Substitutions in a nanobody designed against a DsrE family protein

The target is a DsrE family protein from an unclassified Caproicibacterium, possibly a single domain of it: MHLQVVFHVDEPEKWGLLLRNLQNLLRSSDAAAAAIEVVANGPAVSFYKVGRTDAAEHLQSLSKAGVRFCACENALRGMKISPTELLPFVQTVPSGVLELIWCQNHGFAYLKP

The starting binder is a nanobody, numbered sequentially along its chain: QVQLVESGGGSVQAGGSLRLSCAASGRAFSKYQMAWFRQAPGKERENVAVISSGTGDTYYAESVKGRFTISRDNAKNTVYLQMNSLKPEDTAVYYCAAAKRGYLGSDNIPLYDYWGQGTQVTVSS

All the structures and binding effects described here are predicted by computation, and none has been measured.

The first design combines S53K, D107E and N108G. In the starting binder, Ser53 in CDR2 grazes the target's Gln91. In CDR3, Asp107 hydrogen-bonds to the target's His2 and rests on Ala33, while Asn108 lies against His2 and hydrogen-bonds to Gln4. As a result of these substitutions, much of the predicted affinity is lost, and the starting design remains the running best. The variant has no reliable pose. Glycine cannot supply the amide that meets Gln4, and glutamate holds its charge farther out than aspartate, so either could contribute.

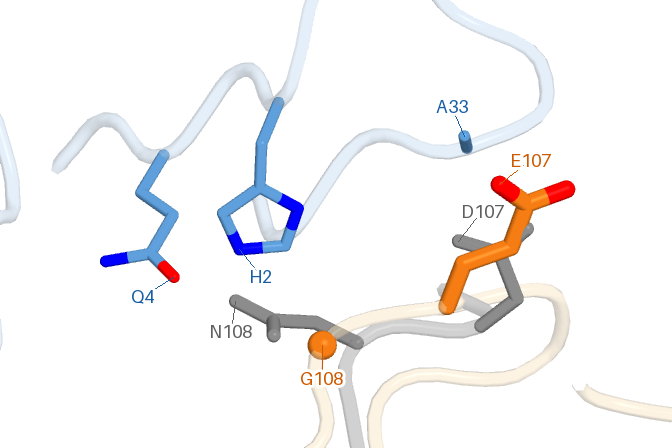
D107E and N108G near the target's His2, Gln4 and Ala33, with old side chains in gray, new ones in orange and target residues in blue. Each close-up shows one of several predicted models, with close polar atoms joined by dashes; only those that persist from model to model count as bonds in the text.

The next design carries Y59L, Y103H and G105N. The binder's Tyr59, in CDR2, has no steady contact, and Gly105 only brushes the target's Ala33 and Gly66. Tyr103, in CDR3, packs against the target's Ala35, Ile36, Glu37, Arg68 and Phe108, and hydrogen-bonds to Glu37. Following these substitutions, predicted binding is greatly reduced, and they are dropped. No dependable complex emerges. The smaller histidine may be unable to cover the same surface and still reach Glu37, although its effect is not isolated.

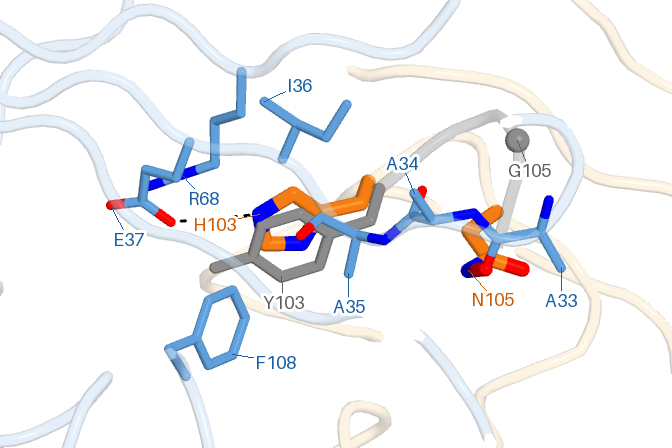
Y103H and G105N with the target's Ala33 through Glu37, Arg68 and Phe108.

D57Y, Y59F and S106E alter both loops. The binder's Asp57 forms a salt bridge with the target's Lys64, Tyr59 is unengaged, and Ser106 sits on the target's Ala35 while hydrogen-bonding to the Ala33 backbone. Introduced into this binder, the set is a large setback for predicted binding and is discarded. Its pose is uncertain. Tyrosine cannot form the salt bridge, and glutamate may be too long and too charged for a place beside the alanines.

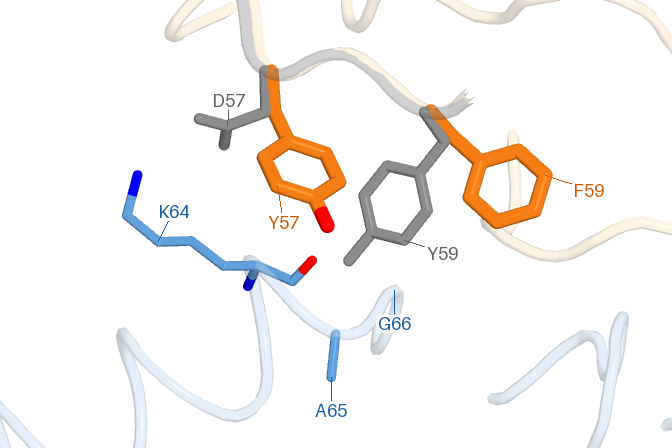
D57Y and Y59F, laid onto the earlier design's pose, near the target's Lys64, Ala65 and Gly66.

Another design pairs T55D with Y59W in CDR2, where Thr55 packs against the target's Phe89 and Tyr59 makes no lasting contact. The modelled effect on binding is a probable impairment, so the running best is unchanged. Asp55 gives up Phe89 for a salt bridge with the target's Lys64, Trp59 finds no partner, and the binder's Ser106 loses its backbone hydrogen bond. A new ion pair need not be a gain: exposed charges are already well solvated, and this one may not repay the lost packing.

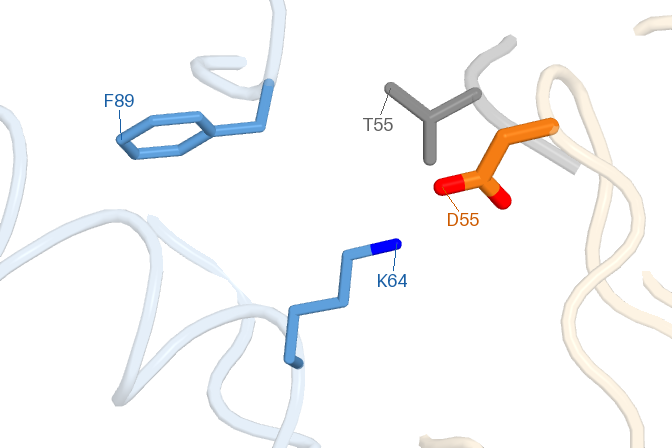
T55D with the target's Lys64 and Phe89.

D57S, L104G and N108R come next. The binder's Asp57 pairs with the target's Lys64, Leu104 in CDR3 skims Ser63, Lys64 and Gly66, and Asn108 engages His2 and Gln4. The variant is predicted to bind the target worse and is set aside. It cannot be placed with confidence. Removing the acid, stripping away the leucine side chain and replacing a short amide with a long cation are all plausible causes.

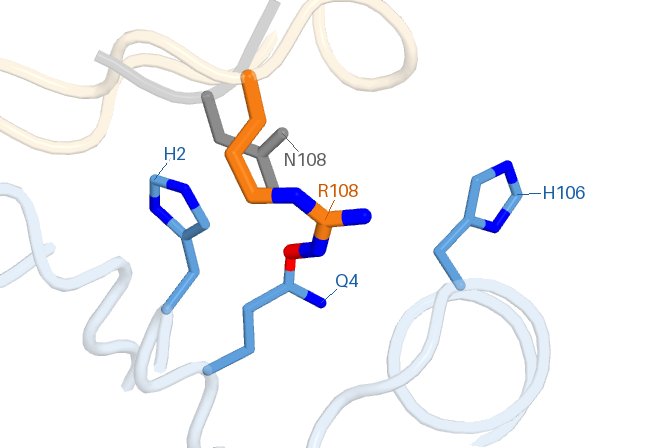
N108R near the target's His2, Gln4 and His106.

The following design contains D57Q, R101F and G102E. Asp57 supplies the bridge to the target's Lys64. In CDR3, Arg101 packs against the target's Arg68, Glu99 and Trp102 and forms a salt bridge with Glu99, despite the like charge of Arg68 nearby. The binder's Gly102 just reaches Arg68. As a result of these substitutions, predicted affinity falls steeply, and the starting design stays. No credible pose is found. Phenylalanine would remove the repulsion from Arg68, but the bridges to Glu99 and Lys64 become impossible, which may matter more.

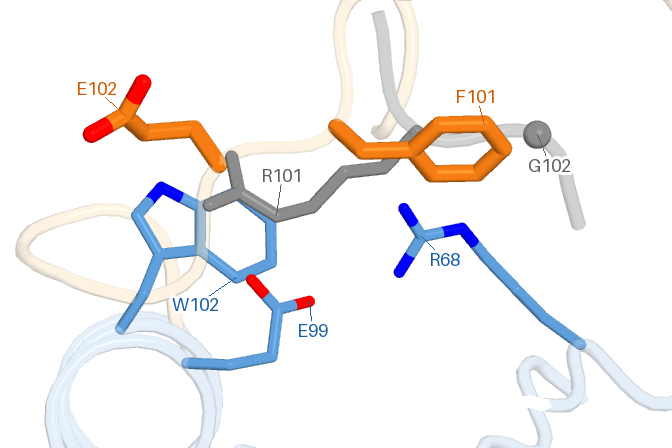
R101F and G102E, laid onto the earlier design's pose, near the target's Arg68, Glu99 and Trp102.

G54K in CDR2 and P110K in CDR3 replace residues that have no steady contact with the target. Following these substitutions, predicted binding is enhanced, and this design becomes the running best. Lys54 now packs against the target's Gln91, while Lys110 remains out of contact. The long lysine chain plausibly extends the interface without displacing an existing partner, but replacing proline could also affect the loop, so the credit cannot be divided.

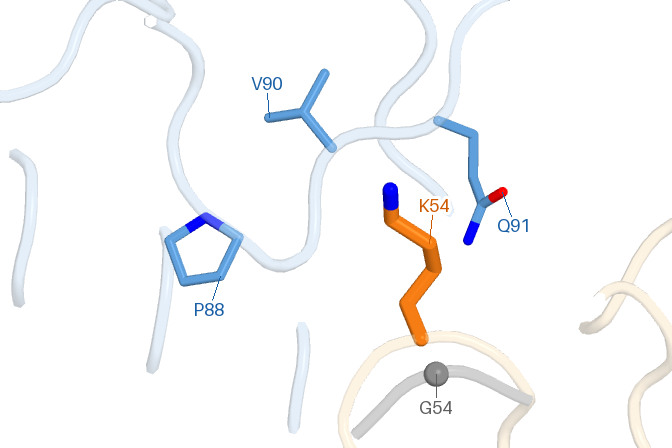
G54K with the target's Pro88, Val90 and Gln91.

On this background, S53T, L104F and S106T each enlarge a side chain. The binder's Ser53 lightly touches the target's Gln91, Leu104 skims Ser63, Lys64 and Gly66, and Ser106 packs on Ala35. Introduced together, they are a severe setback for computed binding and are not kept. Phe104 does settle against Gly66, but Thr53 loses contact and Thr106 only grazes Ala33 and Ala35. Elsewhere, the binder's Thr55 leaves Phe89, Asp57 loses its salt bridge, and Arg101 stops packing on Glu99. Such scattered losses suggest that the added bulk shifts the whole binder.

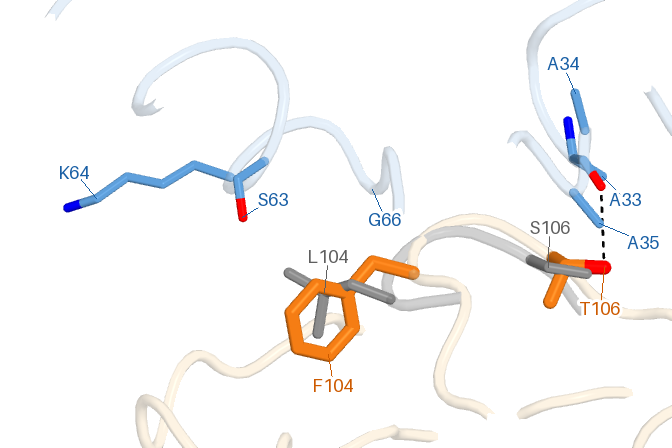
L104F and S106T with the target's Ala33 through Ala35, Ser63, Lys64 and Gly66.

G105K is then tried alone, at a CDR3 glycine that makes only glancing contact with the target's Ala33. Its predicted effect on binding is a probable improvement, and it joins the running best. Lys105 lies against the target's Ala65 and hydrogen-bonds to its backbone, and the binder's Lys54 gains a hydrogen bond to the Pro88 backbone. Here the gain belongs to a single substitution. Ala65 ends a helix, where free carbonyl oxygens commonly welcome a positive donor, which may explain the fit.

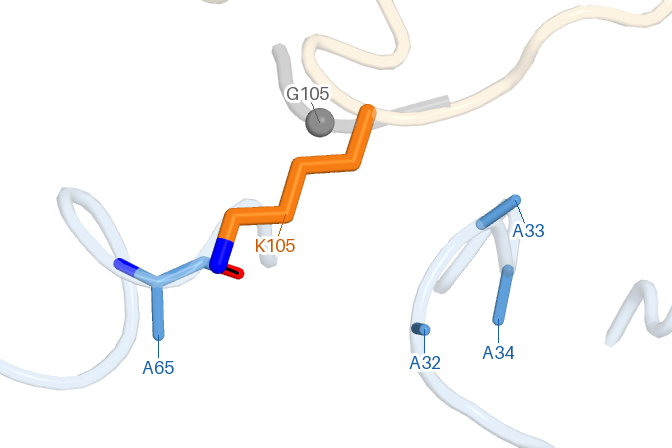
G105K with the target's Ala32, Ala33, Ala34 and Ala65.

The next design adds K31T, T55V and I109T. The binder's Lys31 in CDR1 and Ile109 in CDR3 have no steady contacts, and Thr55 rests on the target's Phe89. This variant is predicted to bind the target better and becomes the running best. Neither new threonine engages the target, but Val55 packs against both Pro88 and Phe89. The binder's Ser53 gains a hydrogen bond to Gln91 and Leu104 settles onto Gly66, although Lys54 loses its bond to Pro88. Valine keeps the shape of threonine with a methyl in place of the hydroxyl. Together with the aspartate result, this suggests a nonpolar preference at position 55, though neither substitution was tested alone.

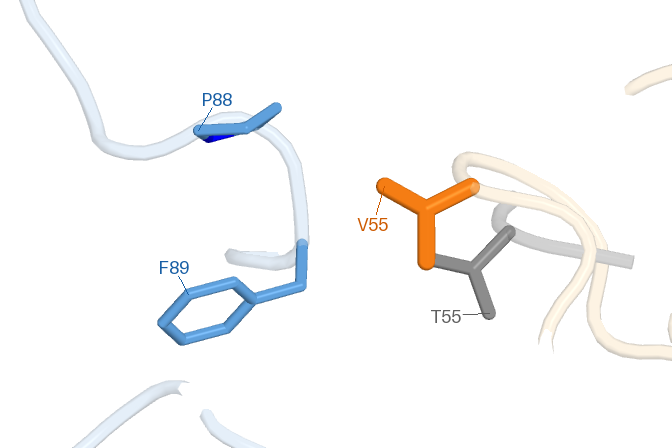
T55V with the target's Pro88 and Phe89.

L104V and L111F exchange hydrophobic residues in CDR3. Leu104 packs on the target's Gly66, and Leu111 lightly touches Gln4, Ala35, Trp102 and Phe108. As a result of the pair, a great deal of predicted affinity is lost, and both leucines are retained. The modelled pose is unreliable. Valine may fall short of Gly66, or phenylalanine may crowd its neighbours; keeping a residue hydrophobic does not guarantee a fit.

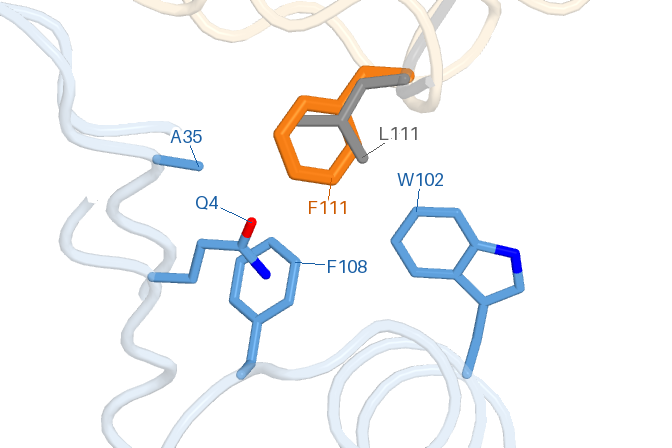
L111F near the target's Gln4, Ala35, Trp102 and Phe108.

L104D changes only the leucine that lies on the target's Gly66. Following this substitution, predicted binding is sharply reduced, and the running best stands. Asp104 merely brushes Ser63 and Gly66. In the binder's CDR2, Ser53 loses its hydrogen bond to Gln91, Lys54 loses one to the Val90 backbone, and Val55 leaves Pro88. Leucine may help seat both loops. Since designs with glycine, valine or phenylalanine here also fare worse, its size and shape may matter alongside its nonpolar character.

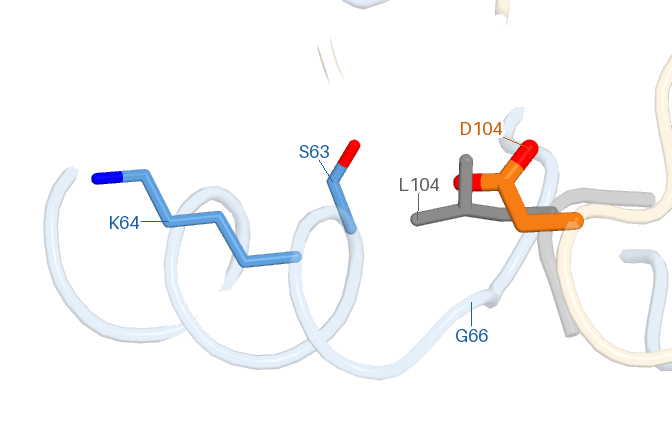
L104D with the target's Ser63, Lys64 and Gly66.

G102T, Y103W and D107W all fall in CDR3. Gly102 grazes the target's Arg68, Tyr103 spans Ala35 through Glu37, Arg68 and Phe108 with a hydrogen bond to Glu37, and Asp107 hydrogen-bonds to His2. Introduced into this binder, they are a major setback for predicted binding and are rejected. Thr102 only skims Arg68 and Gln91. Trp103 reaches the target's Trp102 but gives up Ile36 and Glu37, while Trp107 packs on His2 and Ala33 without the hydrogen bond. The binder's Leu111 also gains packing on Trp102, yet CDR2 loses its hold on Gln91 and Pro88. The extra aromatic surface apparently cannot make up for these losses.

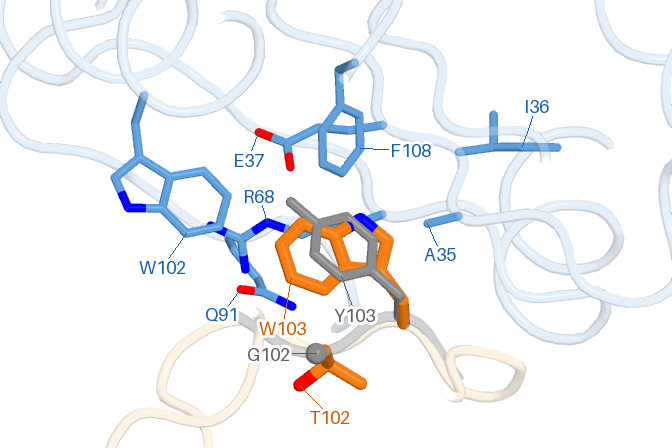
Y103W and G102T with the target's Ala35 through Glu37, Arg68, Gln91, Trp102 and Phe108.

Another design combines R101K and Y103I. The binder's Arg101 bridges to the target's Glu99 and packs on Arg68 and Trp102, beside the tyrosine that bonds to Glu37. The computed effect on binding is a probable impairment, and a large one, so neither is carried forward. No convincing pose results. Lysine keeps the charge but lacks arginine's flat guanidinium group, and isoleucine has neither ring nor hydroxyl; either difference could be responsible.

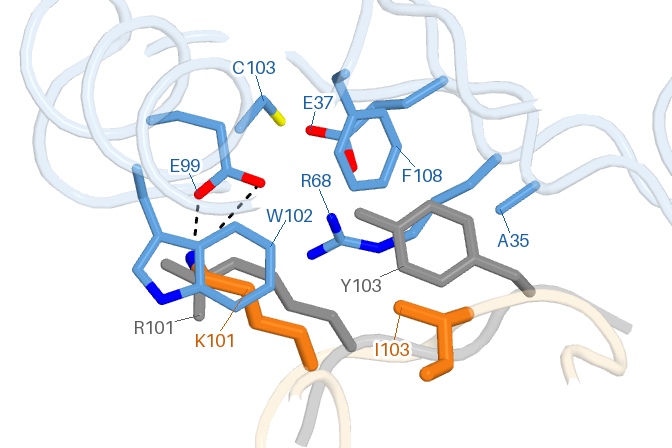
Y103I and R101K near the target's Ala35, Glu37, Arg68, Glu99, Trp102 and Phe108.

Y103R, K105Y and L111F replace the tyrosine at the target's Glu37, the lysine bonded to its Ala65 backbone and the leucine loosely touching its Trp102 and Phe108. The variant is predicted to bind the target far worse and is not adopted. Its placement is again uncertain. Arginine could in principle pair with Glu37, but it would also bring positive charge toward Arg68, and the lysine that helped earlier is gone.

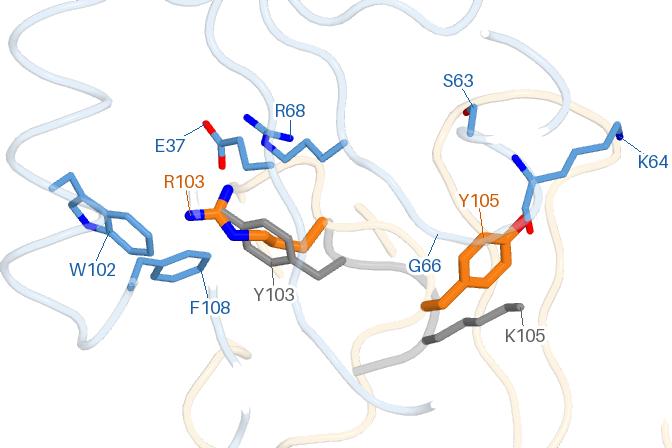
Y103R and K105Y, laid onto the earlier design's pose, near the target's Glu37, Ser63, Lys64, Gly66, Arg68, Trp102 and Phe108.

Y103F and S106Y remove the hydroxyl that bonds to the target's Glu37 and enlarge the serine resting on its Ala35. As a result, predicted affinity drops heavily, and the running best is kept. Phe103 preserves the tyrosine's packing but not its hydrogen bond. Tyr106 spreads over the target's His2, Gln4 and Ala33 through Ala35 and bonds to Gln4, while the binder's Asn108 loses its own bond to Gln4 and Leu104 leaves Gly66. The missing hydroxyl may be costly, or the new ring may displace better contacts.

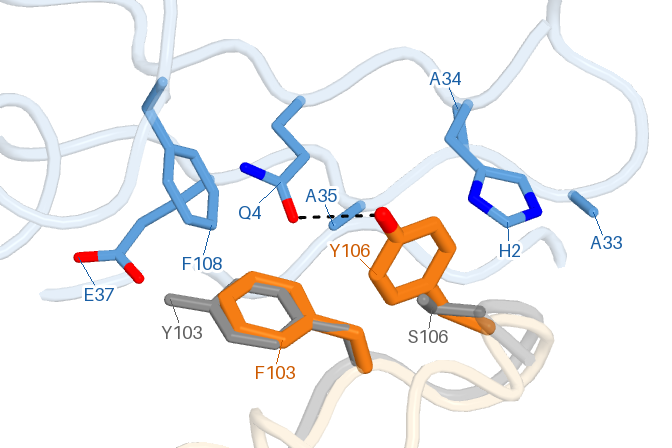
Y103F and S106Y with the target's His2, Gln4, Ala33 through Ala35, Glu37 and Phe108.

The best design overall carries K31T, G54K, T55V, G105K, I109T and P110K. It has a confidently modelled interface and is predicted to bind far better than the starting nanobody: QVQLVESGGGSVQAGGSLRLSCAASGRAFSTYQMAWFRQAPGKERENVAVISSKVGDTYYAESVKGRFTISRDNAKNTVYLQMNSLKPEDTAVYYCAAAKRGYLKSDNTKLYDYWGQGTQVTVSS

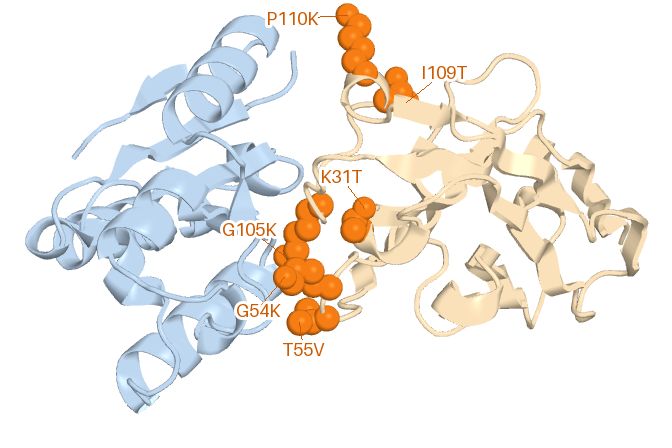
The final complex, with the target in pale blue, the binder in pale orange and side chains that differ from the start as orange spheres.

Against this target, the predictions favor keeping the core of CDR3 and adding contacts around it. Binder position 103 appears to need tyrosine, with a ring for the surface around the target's Ala35, Arg68 and Phe108 and a hydroxyl for Glu37, although every replacement came with other substitutions. The binder's Arg101 and Asp57 supply charges complementary to Glu99 and Lys64, and its Asp107 and Asn108 offer short polar groups to His2 and Gln4. Single substitutions give the firmest evidence, favoring leucine over aspartate at 104, against the target's Gly66, and lysine over glycine at 105, beside Ala65. In CDR2, the favored arrangement has Ser53 and Lys54 meeting the target's Gln91 and Val90 backbone, with nonpolar Val55 on Pro88 and Phe89. The predictions disfavor designs that put an acid at 55 or 104, enlarge Ser106 or Leu111, or give up established hydrogen bonds and salt bridges for bulk.